Researcher: A lone tryptophan stands out in the mostly helical site on our target, a bacterial polymerase beta nucleotidyltransferase domain-containing protein. The binder is a nanobody, and both chains are numbered sequentially, without an antibody scheme.

Target: MSVTEPLKEISARYNLGAVYAFGSRATEVVSQVYGEATSPQFPESDVDIGVQPLPGHRLTAQERVRFSIELEDLLGVGRVDLVVLPEADPFLALDVIRGELLCCADADAQAEDELYVLRRAGDLAPYARERWQLILSGETR

Starting binder: QLQLVESGGGLVQAGGSMRLSCAASRNVGFYFTGWHRQAPGKQRELVAKIFKDETSYADSVKGRFTISRDNTKNTVYLQMNSLKVEDTAVYYCAALRLSTMKEYWGQGTQVTVSS

The two are predicted to dock like this:
Amino acid sequence: MSVTEPLKEISARYNLGAVYAFGSRATEVVSQVYGEATSPQFPESDVDIGVQPLPGHRLTAQERVRFSIELEDLLGVGRVDLVVLPEADPFLALDVIRGELLCCADADAQAEDELYVLRRAGDLAPYARERWQLILSGETR
Amino acid sequence: QLQLVESGGGLVQAGGSMRLSCAASRNVGFYFTGWHRQAPGKQRELVAKIFKDETSYADSVKGRFTISRDNTKNTVYLQMNSLKVEDTAVYYCAALRLSTMKEYWGQGTQVTVSS
Repeated sequence: MSVTEPLKEISARYNLGAVYAFGSRATEVVSQVYGEATSPQFPESDVDIGVQPLPGHRLTAQERVRFSIELEDLLGVGRVDLVVLPEADPFLALDVIRGELLCCADADAQAEDELYVLRRAGDLAPYARERWQLILSGETR
Repeated sequence: QLQLVESGGGLVQAGGSMRLSCAASRNVGFYFTGWHRQAPGKQRELVAKIFKDETSYADSVKGRFTISRDNTKNTVYLQMNSLKVEDTAVYYCAALRLSTMKEYWGQGTQVTVSS
């Protein structure tokens, strides 16, 4: 059964614009959230979660603990390791957005946030930048 | 895993209109999404793409085709007007995740324009 709606509700209560699963278990977590056929039981294992607060919002230390506990309960996992994107160094932030998007409040705002992370990390390496430029320019491949 | 499913293809007479839909199984807000087509014996070509509110079209379809997106339904549309026989092709929905450079493709839908 999908938990996308409960997750969106939790995310909204904590003023989050986006929630990601990243790291080695990202694919398992996103499949669990969407209720897709997988083998999802990992109650003792840690899960890496990244969040982007809405503009002008921050998570207090207590809010981070409470949010992590709510996610642990929702996902049935033993521990959530939480990263707050604006506080993360560029490489950690890049790892987060390369994971799986679990929910977002506004798709266009989420897209801009990811572009900012990519630009800050310098992840426009020549090979990736050339591919993006071809896609953006509309040239056929 | 992200899945893309096209619908709306079929047979239409030249000068007619048709609307294609691409339903995504997950939010594609950070994806470049678009439509490609492949006519028999030809290479696959980009028809239209959209990222946020920015759109782009192949010269051969400008003014006749319109791409749009409904993020609440995770659906991308291609409105095709003034169809020509040369628009006959299999139309593929595609998405590109910029953070990973992964491409996702639908299985395609046949559009046949008869004169």

Modeller: All structures and binding effects here are computed, not measured.

Researcher: The first trial is F51M, in the binder's CDR2 loop, where F51 rests against target L115. Would binding suffer?

Modeller: No, predicted binding improves, and this becomes the parent sequence, the base for further mutations. M51 has no steady contact, so the cause may be indirect: binder N27 and H36 gain contacts, while binder Q1, R26 and F30 lose some.

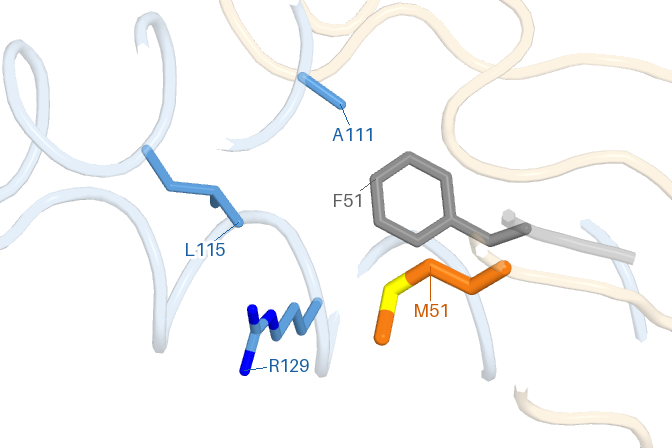
F51M near target A111, L115 and R129, with the old side chain gray, the new one orange and target residues blue. Dashes in these pictures mark polar contacts in a single prediction; the text goes by what most predictions agree on, which may be fewer bonds.

Researcher: Binder K52 touches target D108 and forms a salt bridge with target E112, while L98 in CDR3 meets target A128. Does K52L with L98I give better affinity than the parent sequence?

Modeller: No, predicted affinity is about equal, so neither is kept. The pose shifts, with L52 against target A111 and I98 grazing target L118. Contacts lost elsewhere may offset any benefit.

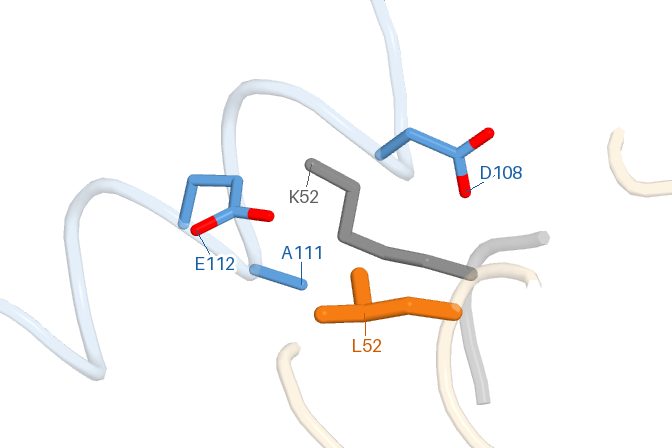
K52L beside target D108, A111 and E112.

Researcher: Is L98I alone, changing the leucine against target A128, an upgrade?

Modeller: No, more of a predicted sidegrade, and the parent sequence stays. I98 lies against target L118, apparently trading one hydrophobic contact for another.

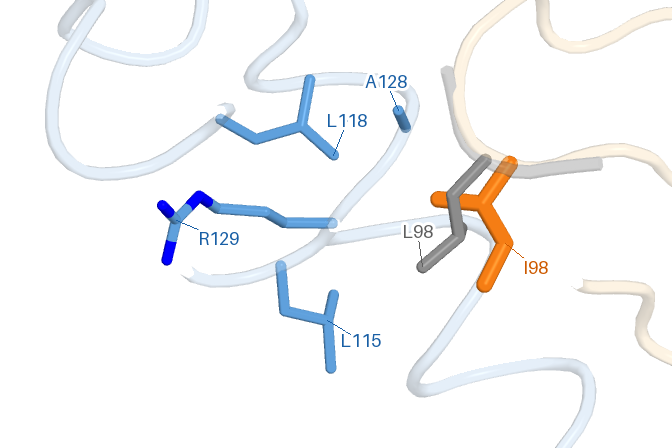
L98I with target L115, L118, A128 and R129.

Researcher: In CDR3, R97 hydrogen-bonds to the backbone of target I97 and pairs with target E114. After R97E, does binding go down?

Modeller: Yes, predicted binding falls steeply, so R97 stays. The variant has no reliable pose. Glutamate cannot donate that hydrogen bond, and target E114 probably repels it.

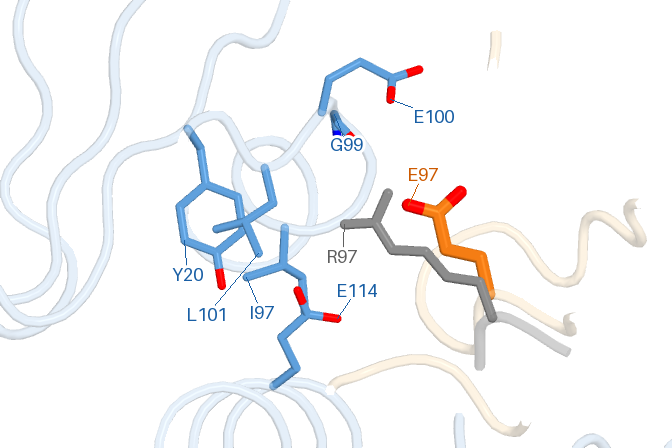
R97E with target I97, G99, E100 and E114.

Researcher: F30 in CDR1 now lacks a steady partner, and binder K52 still meets target D108 and E112. Compared with the parent sequence, does F30A with K52L improve binding?

Modeller: Yes, modelled binding improves, and both carry forward. A30 fits against target A111 and E114, and L52 against target D108 and A111, although binder R97 loses its salt bridge. The nonpolar pair may sit better on this helix, but this trial cannot divide the credit.

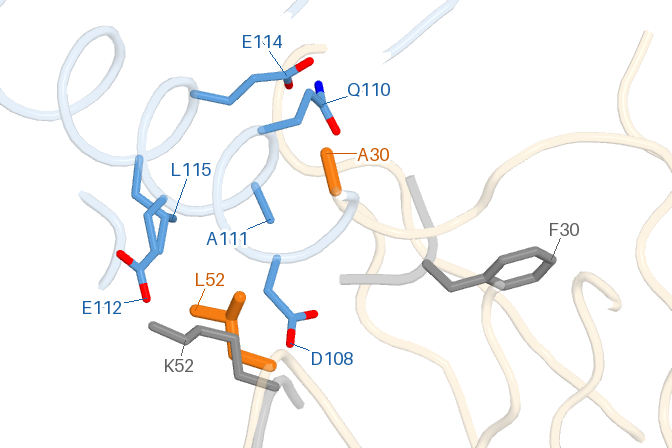
F30A and K52L along target D108, A111, E112 and E114.

Researcher: Binder L52 now touches target D108 and A111, and M101 in CDR3 touches target A128. If L52K and M101E were made, would binding suffer?

Modeller: Yes, it is predicted to suffer, and both are dropped. K52 forms a salt bridge with target E112, and E101 with target R131. Those pairs may not repay the cost of stripping water from charges and giving up nonpolar packing.

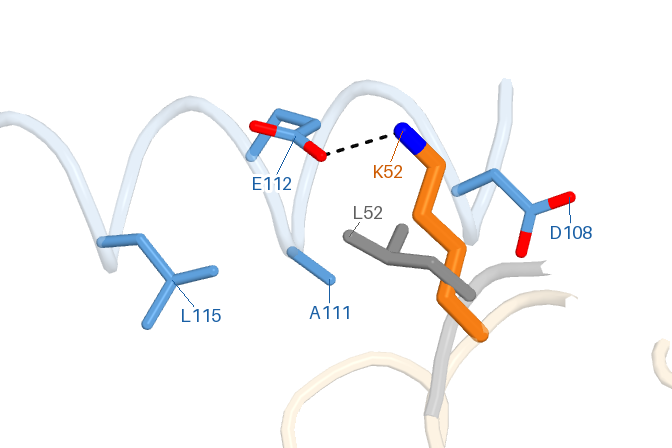
L52K near target D108, A111, E112 and L115.

Researcher: Binder M51 only brushes target A111 and L115. Is M51F an upgrade?

Modeller: Yes, a predicted upgrade, and it joins the parent sequence. The ring settles against target L115. Methionine ranks higher in the starting background, so the preference here seems to depend on binder positions 30 and 52.

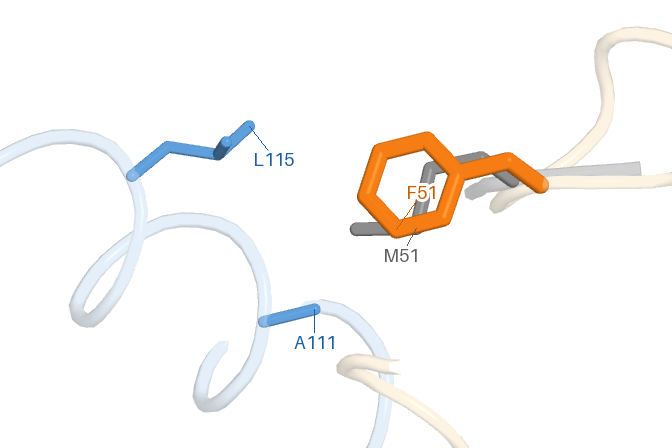
M51F beside target A111 and L115.

Researcher: S56 in CDR2 makes no lasting contact with the target. Does binding drop after S56T?

Modeller: No, computed binding stays level, and S56 remains. Threonine finds no partner either, which probably explains the indifference.

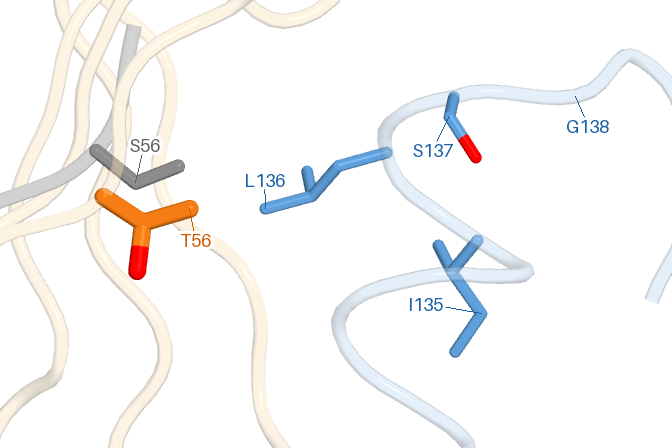
S56T with target I135, L136, S137 and G138.

Researcher: S99 in CDR3 nestles against target I97 and R98, hydrogen-bonding to the backbone of the first and, through its own backbone, to the second. Does S99Q improve on the parent sequence?

Modeller: No, predicted binding declines sharply, so serine stays. Q99 keeps the other contacts and adds a hydrogen bond to target E114, but loses the one to target I97. Serine's short reach probably places its hydroxyl where a longer amide cannot sit.

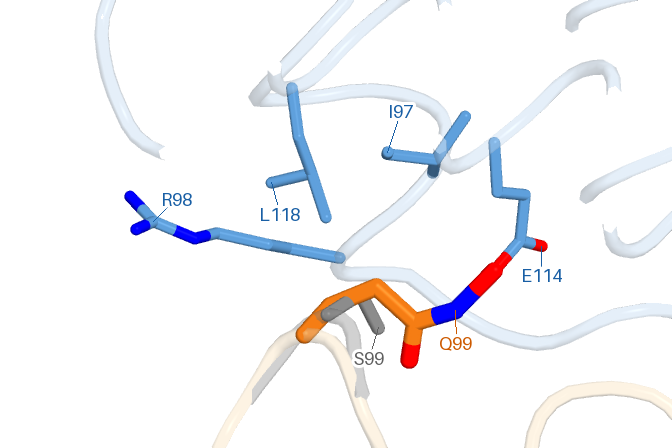
S99Q among target I97, R98, E114 and L118.

Researcher: Binder R97 now hydrogen-bonds to the target backbone at I97 and G99. Would binding suffer with R97I?

Modeller: Yes, severely in the prediction, and it is not adopted. No dependable pose emerges, plausibly because a hydrocarbon side chain offers those backbone groups no hydrogen bond.

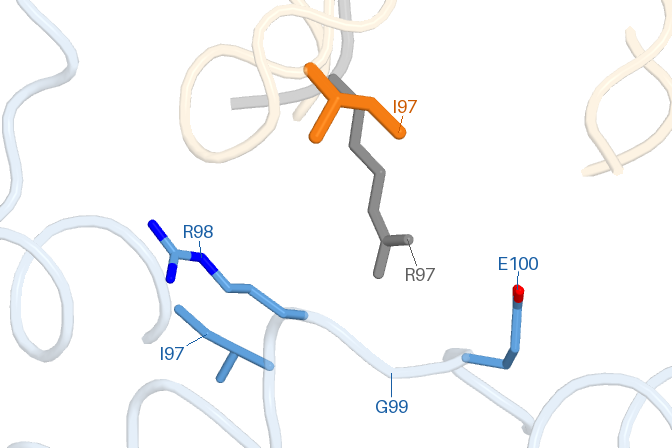
R97I laid onto the earlier design's pose, by target I97, R98, G99 and E100.

Researcher: Binder A30 sits against target A111 and E114. Does A30N give better affinity?

Modeller: No, expected affinity is far poorer, so alanine stays. N30 adds contact with target Q110 and a hydrogen bond to target E114, while binder N27 leaves target L101. With other contacts gained too, the size of the loss is unexplained, though burying a polar amide may be costly.

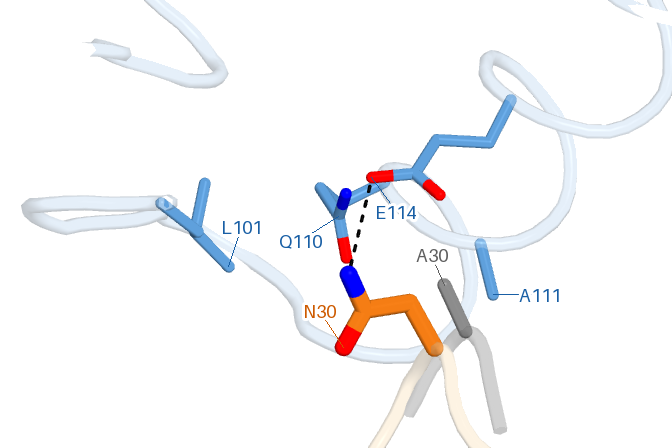
A30N with target L101, Q110, A111 and E114.

Researcher: Is R97S, replacing the arginine that bonds to target I97 and G99, an upgrade?

Modeller: No, a large predicted downgrade, and it is set aside. The pose is uncertain, but serine is probably too short to reach that backbone.

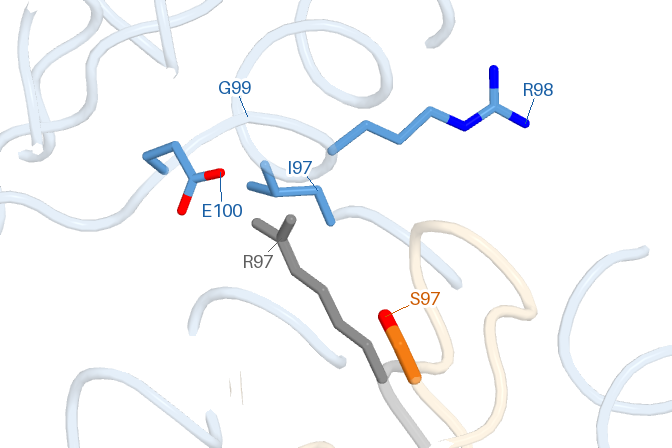
R97S near target I97, R98, G99 and E100.

Researcher: Binder F51 leans on target L115, and binder R97 holds that same backbone. After F51Y with R97Y, does binding go down?

Modeller: Yes, modelled binding goes down, and neither is kept. The nanobody docks differently, with Y51 hydrogen-bonded to the backbone of target L118, and Y97 to target D95 and R98. Losing arginine is a likely cause, though neither mutation is isolated.

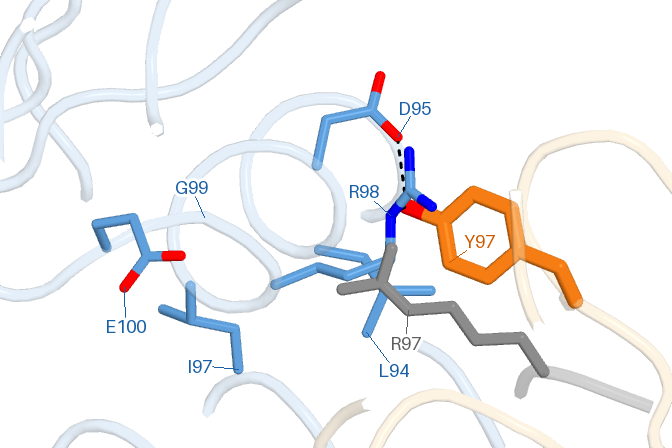
R97Y with target L94, D95 and R98.

Researcher: N27 in CDR1 touches target L101, and binder F51 touches target L115. Compared with the parent sequence, does N27P with F51Q improve binding?

Modeller: No, predicted binding declines, so both are dropped. P27 still meets target L101, but Q51 hardly reaches target L115, and binder L98 loses target L115 and L118. Thinner cover of these leucines may be responsible.

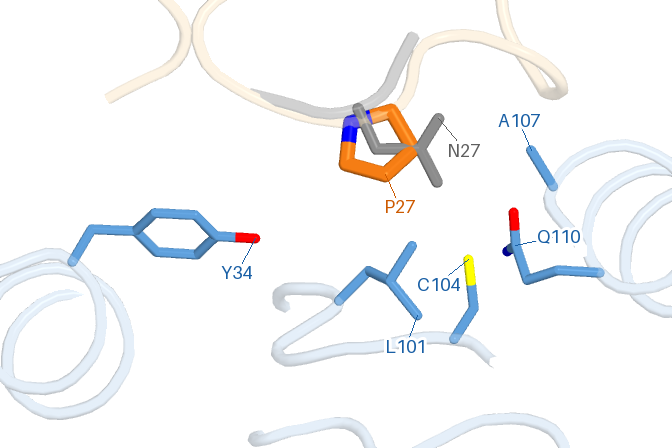
N27P near target Y34, L101 and C104.

Researcher: Binder L52 lies against target D108 and E112. Would binding suffer with L52K alone?

Modeller: Yes, it is predicted to suffer, so leucine stays. K52 keeps both neighbours, adds target A111 and forms a salt bridge with target E112. In this background, uncharged packing seems worth more than the charge pair.

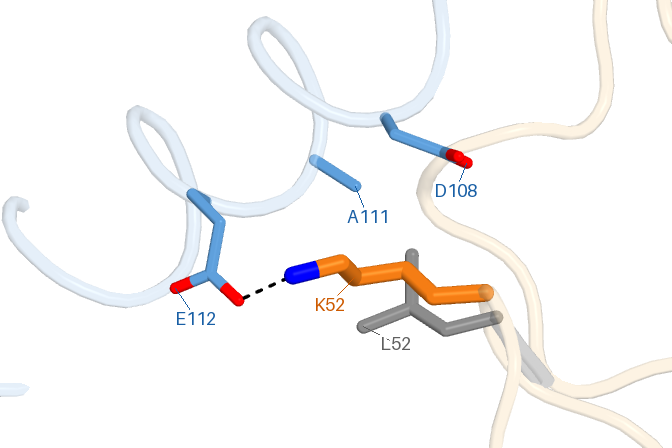
L52K beside target D108, A111 and E112.

Researcher: In CDR3, L96 rests on the target's tryptophan, W132, and binder R97 bonds to target I97 and G99. Does L96F with R97D give better affinity?

Modeller: No, computed affinity is much poorer, and the parent sequence stands. There is no trustworthy pose. Losing arginine could account for that, leaving the effect of L96F unknown.

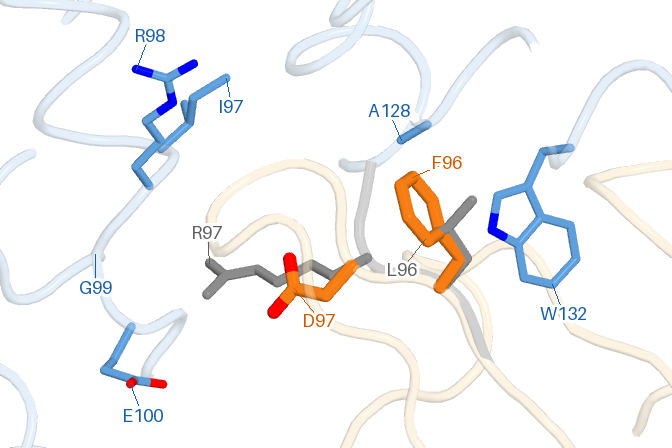
L96F and R97D laid onto the earlier design's pose, with target I97, G99 and W132.

Researcher: Binder L98 now contacts target L115 and L118, while E103 in CDR3 has no steady partner. Is L98I with E103D an upgrade?

Modeller: Yes, a predicted upgrade, and both carry forward. I98 touches the same leucines, D103 stays unengaged, and binder F51 gains target A111. These small changes do not clearly explain the gain, and neither mutation is isolated in this background.

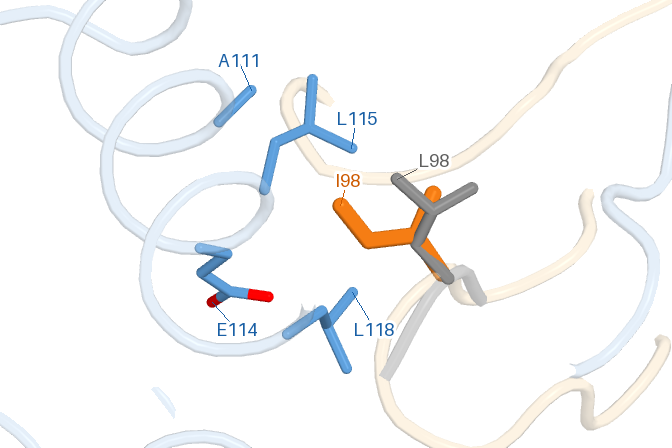
L98I with target A111, E114, L115 and L118.

Researcher: Which design ranks best overall?

Modeller: The one carrying F30A, K52L, L98I and E103D. It has a confidently modelled interface and is predicted to bind far better than the start.

Its sequence: QLQLVESGGGLVQAGGSMRLSCAASRNVGAYFTGWHRQAPGKQRELVAKIFLDETSYADSVKGRFTISRDNTKNTVYLQMNSLKVEDTAVYYCAALRISTMKDYWGQGTQVTVSS

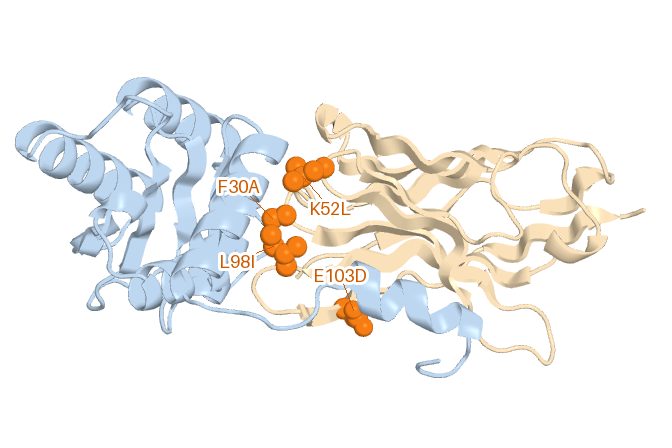
The final complex, with the target pale blue, the binder pale orange and side chains that differ from the start as orange spheres.

Researcher: What does this target want from a binder?

Modeller: Above all, the predictions favor arginine at binder position 97 and serine at 99, hydrogen-bonding to the target backbone around I97 and G99. Along the target helix from D108 to L118, they favor nonpolar binder side chains: a small alanine at 30, leucine at 52, phenylalanine at 51 once those two are present, and isoleucine or leucine at 98.

In the final model, binder F32, H36, L46, A94 and L96 surround target W132, while binder R26, E54 and R69 pair with target E36, R129 and D108 respectively, though no trial isolates their value.

The predictions argue against replacing binder R97, placing glutamine at 99 or asparagine at 30, and giving up nonpolar packing merely to add a salt bridge.